The target is a transglycosylase from Bacilli.

Target sequence: MGTEHQTCMCDECGTMLLVKGCSKVRKHDDGIREHYIKCPRCRTEYTSYYTNADIRRMQQKVKKLFALRATMKKETAFDLYTKKLKEAQKKLEAAMLQLKEEMSTPHPKISEG

Starting minibinder sequence: MNHLFFLAFWFIELLESLGFSLLSSSFRRDEEDGEETMVFYFRNEKGRRVRLVATKSRSGRESVDMEFLD

Every structure described here, and every gain, loss or lack of change in binding, is a computational estimate rather than a measurement.

Let's talk about changing the binder's Trp10 to Ser and Glu67 to Gln. The pair is predicted to hurt binding. In the binder's helix, Trp10 lies against target Tyr49, Gln59, Val62 and Leu92. Serine keeps only Tyr49 from that group and picks up target Met96. Glu67, in the binder's fourth strand, only grazes target Lys86 to begin with, so losing the large indole ring is the likelier cause.

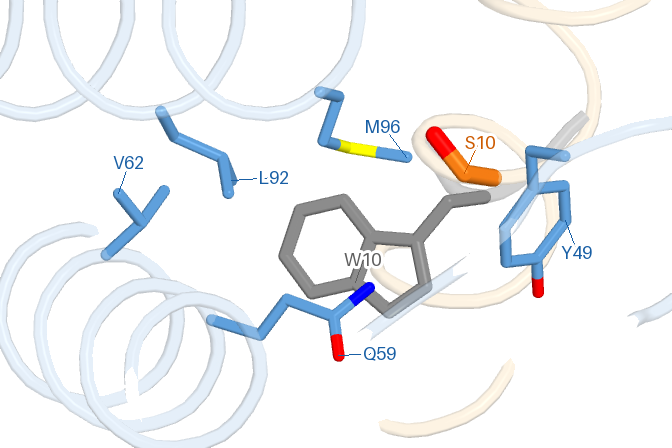
Binder Trp10 to Ser, with the old side chain in gray, the new one in orange, and target Tyr49, Gln59, Val62, Leu92 and Met96 in blue. These views use one predicted model apiece and draw its polar contacts as dashes; the text follows the consensus of the predictions, so the two can differ.

Against the target, Phe6 to Met with Leu22 to Asn makes for an essentially unchanged binder in the prediction. In the helix, Phe6 covers target Tyr46, Thr47 and Ser48, whereas methionine retains only Ser48. In the first strand, Asn22 gives up leucine's packing against target Glu4 and His5 and its backbone hydrogen bond with Glu4. These contacts seem dispensable, but nothing is gained, and the starting design stays.

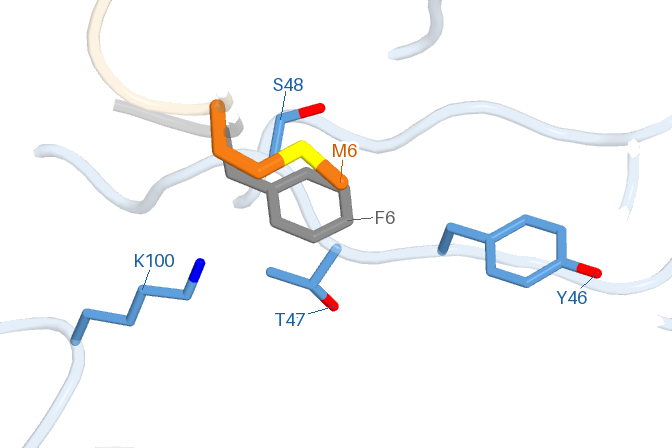
Binder Phe6 to Met, beside target Tyr46, Thr47, Ser48 and Lys100.

The binder is changed by Ser17 to Arg and Val50 to Ala. What follows for predicted binding is severe impairment. Val50, in the third strand, rests on target Phe66, which alanine no longer reaches. Ser17, in the helix, only brushes target Lys63, and arginine finds no lasting partner. Thinner hydrophobic cover over target Phe66 is a plausible cause, although placing a positive charge near a lysine could also contribute.

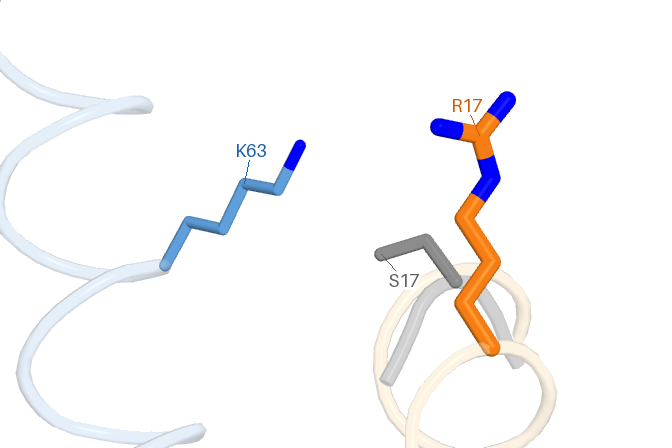
Binder Ser17 to Arg, near target Lys63.

Against the best design so far, the mutant with Leu7 to Met and Val64 to Ile likely ties on predicted binding. Methionine in the helix meets the same target residues as leucine: Glu93, Met96 and Leu97. Binder position 64, in the fourth strand, hydrogen bonds to target Glu93 through its backbone, which either residue can supply. Both conservative substitutions preserve the contacts, and neither is kept.

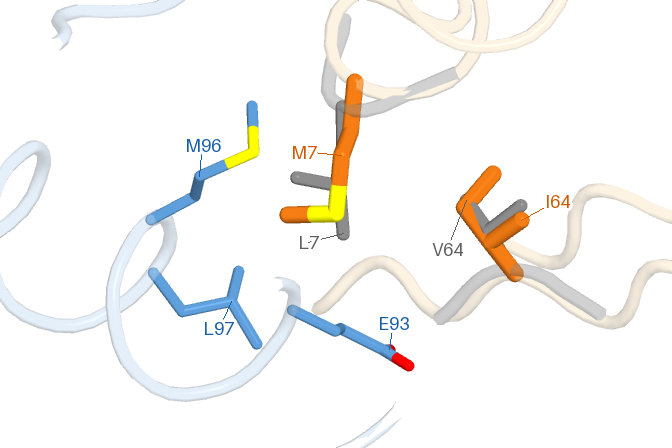
Binder Leu7 to Met and Val64 to Ile, with target Glu93, Met96 and Leu97.

Adding Trp10 to Met and Asp70 to Gln to the binder is expected to make binding weaker. Methionine retains target Tyr49, Gln59 and Leu92 and gains Met96, but loses Val62. The binder's terminal Asp70 has only marginal contacts to give up. Serine and methionine at position 10 both lose target Val62, which suggests that this site needs the breadth of tryptophan as well as its hydrophobicity.

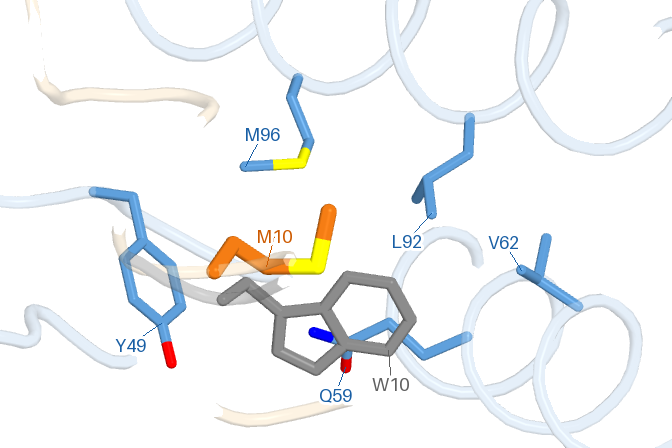
Binder Trp10 to Met, among target Tyr49, Gln59, Val62, Leu92 and Met96.

Phe6 to Met together with Glu13 to Val appears to impair binding in the model. This time Met6 touches target Ser48, Tyr49, Leu97 and Lys100. Further along the helix, Glu13 hydrogen bonds to target Tyr49, which valine's nonpolar side chain cannot do. Since Met6 is tolerated in the earlier mutant, suspicion falls on position 13, through either the lost bond or valine's poor fit in helices.

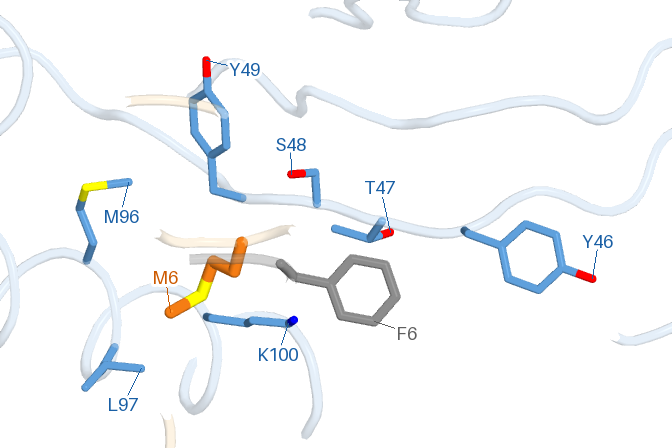
Binder Phe6 to Met, with target Tyr46 through Tyr49, Met96, Leu97 and Lys100.

Let's talk about Leu4 to Phe and Glu16 to Asp. Together they are predicted to help binding. In the binder's opening loop, Leu4 touches only target Cys8, while phenylalanine also reaches Met9, Ile37 and Tyr46. In the helix, Asp16 preserves glutamate's salt bridge with target Lys20. The ring's wider hold on a hydrophobic patch probably explains the gain, though neither substitution is tested alone. Both are carried forward.

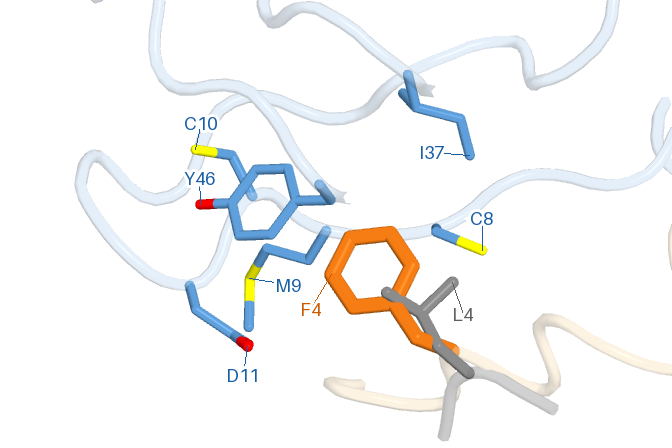
Binder Leu4 to Phe, with target Cys8 through Asp11, Ile37 and Tyr46.

Against the target, Leu18 to Asn with Leu22 to Met makes for a binder of about the same computed strength. At the end of the helix, Asn18 keeps leucine's contact with target Phe66 but lets go of Ala67. Binder position 22 only skims the target's N-terminal loop with either side chain. Neither leucine seems essential here, and the best design so far stands.

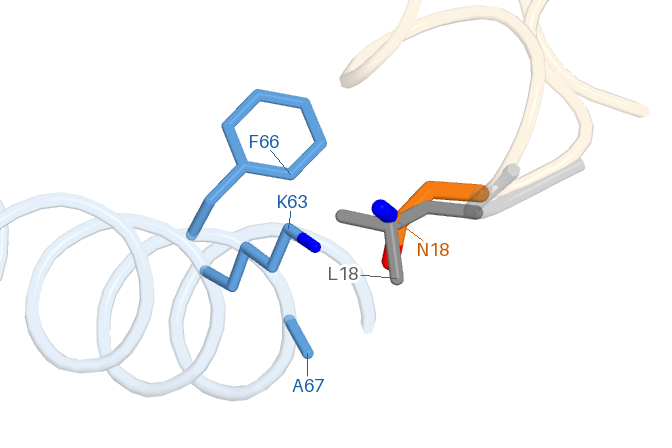
Binder Leu18 to Asn, beside target Lys63, Phe66 and Ala67.

The binder is changed by Ile12 to His and Glu62 to Met. What follows is a large loss of predicted binding. In the helix, His12 turns a glancing contact with target Gln6 into packing and a hydrogen bond. In the fourth strand, Glu62 lies loosely by target Glu93, Leu97 and Lys100, and methionine drops Lys100. Removing a negative charge near that lysine may matter, as may binder Phe4 and Phe6 losing target Met9 and Tyr46, respectively. The contacts do not clearly explain so large a decline.

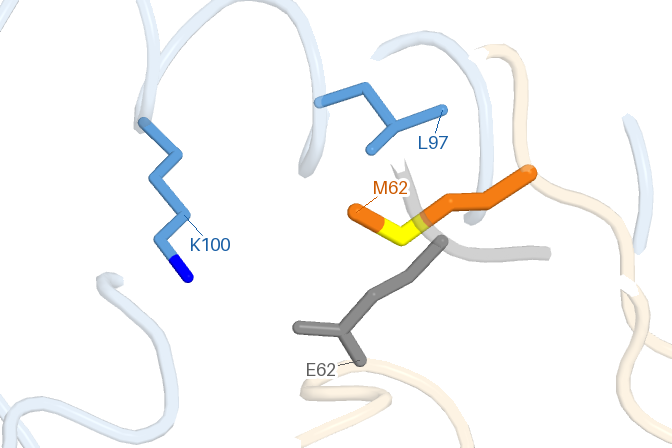
Binder Glu62 to Met, near target Leu97 and Lys100.

Against the best design so far, Arg48 to Trp with Met66 to Leu likely loses on predicted binding, and by a wide margin. Arg48, in the third strand, hydrogen bonds to the backbone of target Met72, despite lying near the like charge of target Arg69. Tryptophan bonds to the backbone of target Ala70 instead and spreads over the adjoining loop. In the fourth strand, Leu66 still touches target Phe66 and Gln89 but loses its backbone hydrogen bonds to Lys86 and Gln89. Extra packing apparently cannot make up for the polar contacts removed.

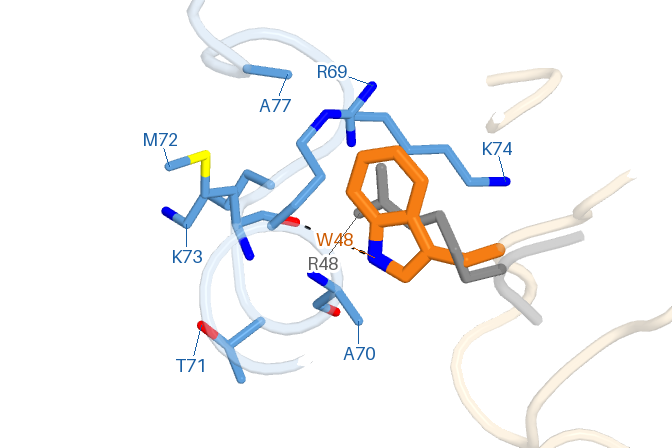
Binder Arg48 to Trp, with target Arg69 through Lys74 and Ala77.

Adding Leu22 to Met and Val50 to Leu to the binder should make modelled binding weaker. Met22 gains packing and a backbone hydrogen bond with target Glu4. Leu50 still meets target Phe66, but binder Met66 loses its hold on target Gln89. Because Met22 also occurs in a neutral mutant, the bulkier Leu50 is the likelier problem. Taken with the alanine mutant, this suggests that valine's size suits the position.

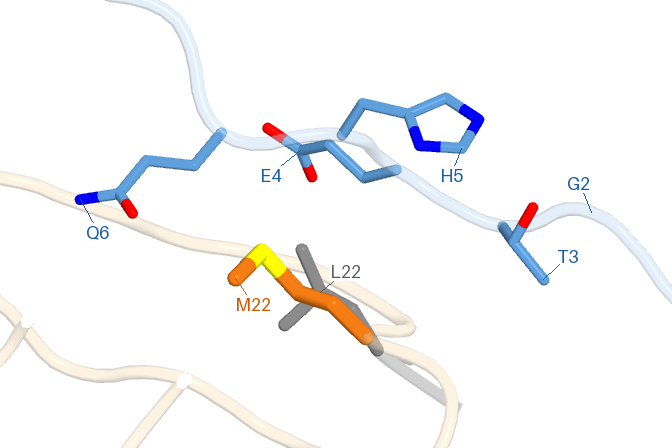
Binder Leu22 to Met, alongside target Gly2 through Gln6.

Phe4 to Gly combined with Ile12 to Thr appears to impair computed binding. Glycine has no side chain and gives up the packing against target Cys8, Met9, Ile37 and Tyr46, which supports a role for the ring. Thr12 hydrogen bonds to target Gln6, as histidine does. Both mutants with this bond fare worse, so a polar residue at binder position 12 may carry a cost of its own.

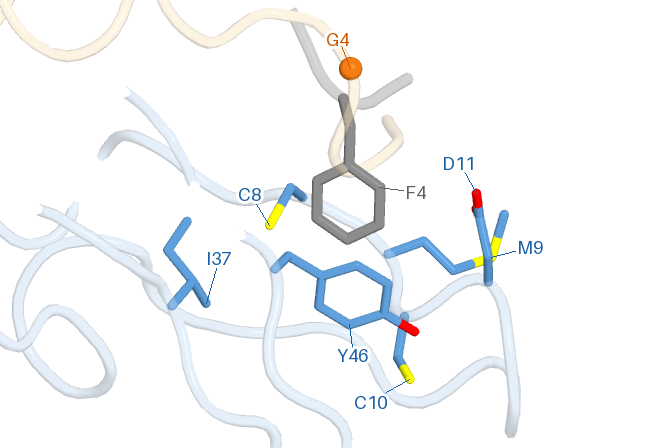
Binder Phe4 to Gly, with target Cys8 through Asp11, Ile37 and Tyr46.

Let's talk about Asn44 to Leu and Arg48 to Tyr. They are predicted to hurt binding badly. Position 44, in the binder's second strand, hardly reaches target Ala70 before or after. Tyr48 lies against target Arg69 and Lys74 but lacks arginine's bond to the backbone of target Met72, and binder Phe20 comes away from target Phe66. Both aromatic replacements at position 48 lose that backbone bond, so it may be important, though neither is tested alone.

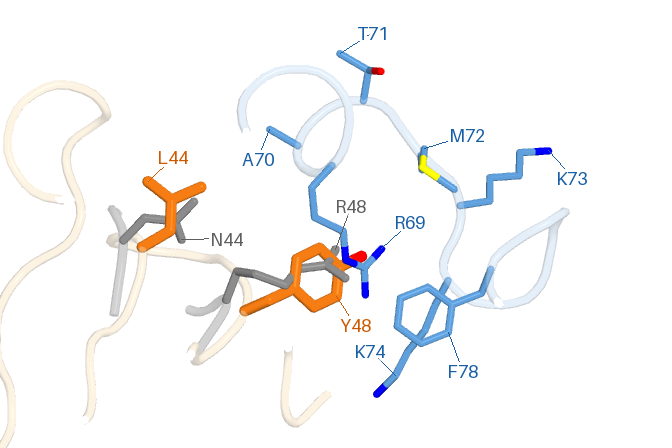
Binder Arg48 to Tyr and Asn44 to Leu, with target Arg69 through Lys74 and Phe78.

Against the target, Phe6 to Pro with Leu22 to Met makes for a better binder in the prediction. Proline keeps only target Ser48, and Met22 settles against target Glu4. Binder Ile12 and Phe40 now meet target Gln6, while binder Phe4 leaves target Cys8 and Met9. These trades do not obviously explain the gain. Proline often suits the first turn of a helix and might steady the binder there. Both substitutions join the best design so far.

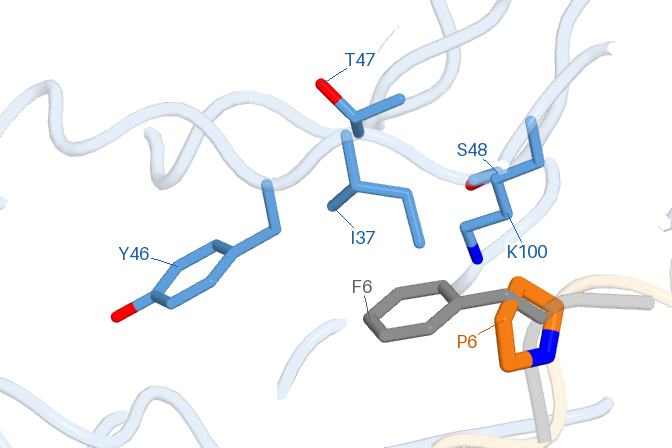
Binder Phe6 to Pro, with target Ile37, Tyr46, Thr47, Ser48 and Lys100.

The binder is changed by His3 to Asp and Phe4 to Ile. What follows for modelled binding is impairment. His3 makes a backbone hydrogen bond to target Gln6, and Phe4 rests on target Ile37 and Tyr46. Neither replacement keeps a stable contact. Isoleucine is hydrophobic too, so the reach and flat face of phenylalanine may be what count, although Asp3 could share the blame.

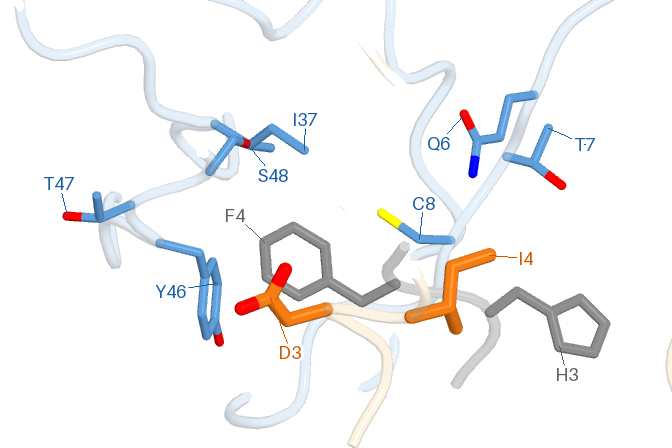
Binder Phe4 to Ile and His3 to Asp, with target Gln6 through Cys8, Ile37 and Tyr46 through Ser48.

Against the best design so far, Phe9 to Met with Leu14 to Met likely wins on predicted binding. Both sit in the helix. Met9 keeps target Val19 and Ile37 and exchanges Gln6 for Ser48 and Tyr49. Leu14 by now touches only target Lys63, whereas methionine also reaches Val62 and Phe66. Binder Glu13 regains its hydrogen bond to target Tyr49. Flexible, unbranched side chains may let the helix seat more snugly, and both are kept.

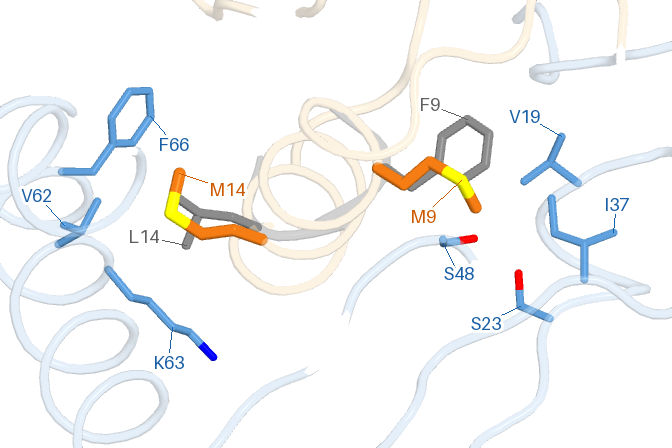
Binder Phe9 to Met and Leu14 to Met, with target Val19, Ile37, Ser48, Val62, Lys63 and Phe66.

Adding Met14 to Ile and Leu18 to Ala to the binder is expected to make binding much weaker. Ile14 loses target Val62 and Phe66, and Ala18 loses target Lys63 and Ala67. Between them, binder Ser17 loses a hydrogen bond to target Lys63. Shortening side chains on successive turns probably loosens this end of the helix. The earlier tolerance of Asn18 points toward position 14, but alanine is smaller still and may contribute.

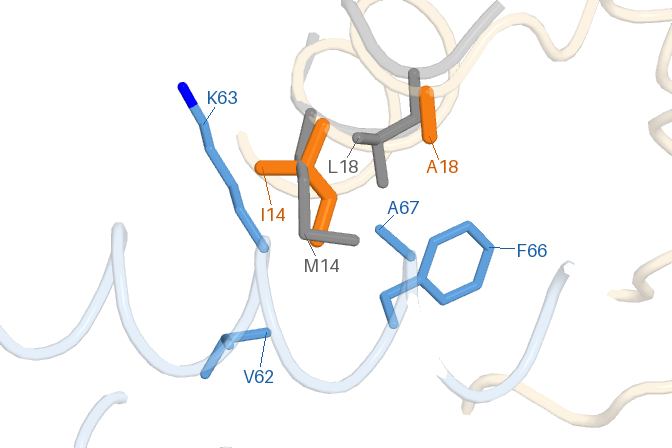
Binder Met14 to Ile and Leu18 to Ala, with target Val62, Lys63, Phe66 and Ala67.

The best design overall carries Leu4 to Phe, Phe6 to Pro, Phe9 to Met, Leu14 to Met, Glu16 to Asp and Leu22 to Met. It is predicted to bind far better than the starting design, and its interface is modelled with confidence.

Final binder sequence: MNHFFPLAMWFIEMLDSLGFSMLSSSFRRDEEDGEETMVFYFRNEKGRRVRLVATKSRSGRESVDMEFLD

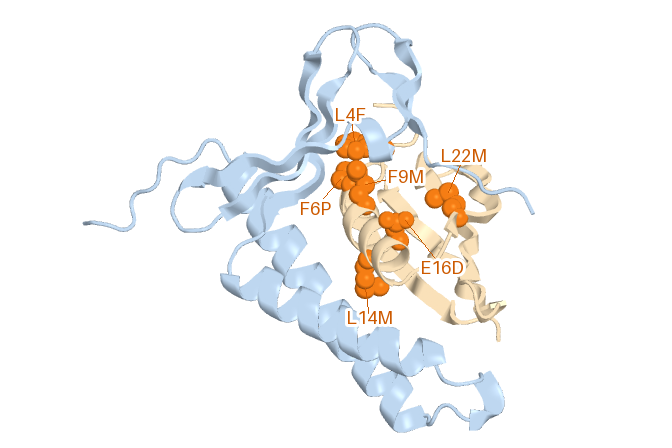
The whole final complex, with the target in pale blue, the binder in pale orange, and the side chains that differ from the start as orange spheres.

For this target, the predictions favor a hydrophobic binder helix with well-fitted side chains: tryptophan at position 10 against target Tyr49, Val62 and Leu92, and flexible methionines at positions 9 and 14. Just ahead of the helix, they favor phenylalanine at position 4 against target Ile37 and Tyr46. Target Phe66 is the center of another hydrophobic cluster, formed by binder Met14, Leu15, Leu18, Phe20, Val50, Met66 and Phe68. Binder position 6 needs no ring, and proline there is favored in combination with Met22.

Around this packing, the favored design keeps polar partners for the target: binder Glu13 for target Tyr49, an acidic residue at binder position 16 for target Lys20, and binder Arg48 for the backbone of target Met72. Since the substitutions come in pairs, the warnings are inferences. In the binder, the predictions argue against shrinking positions 4 or 10, shortening positions 14 and 18 together, resizing Val50, putting an aromatic ring at position 48 or a polar residue at position 12, and replacing Glu13 or Glu62 with a nonpolar side chain.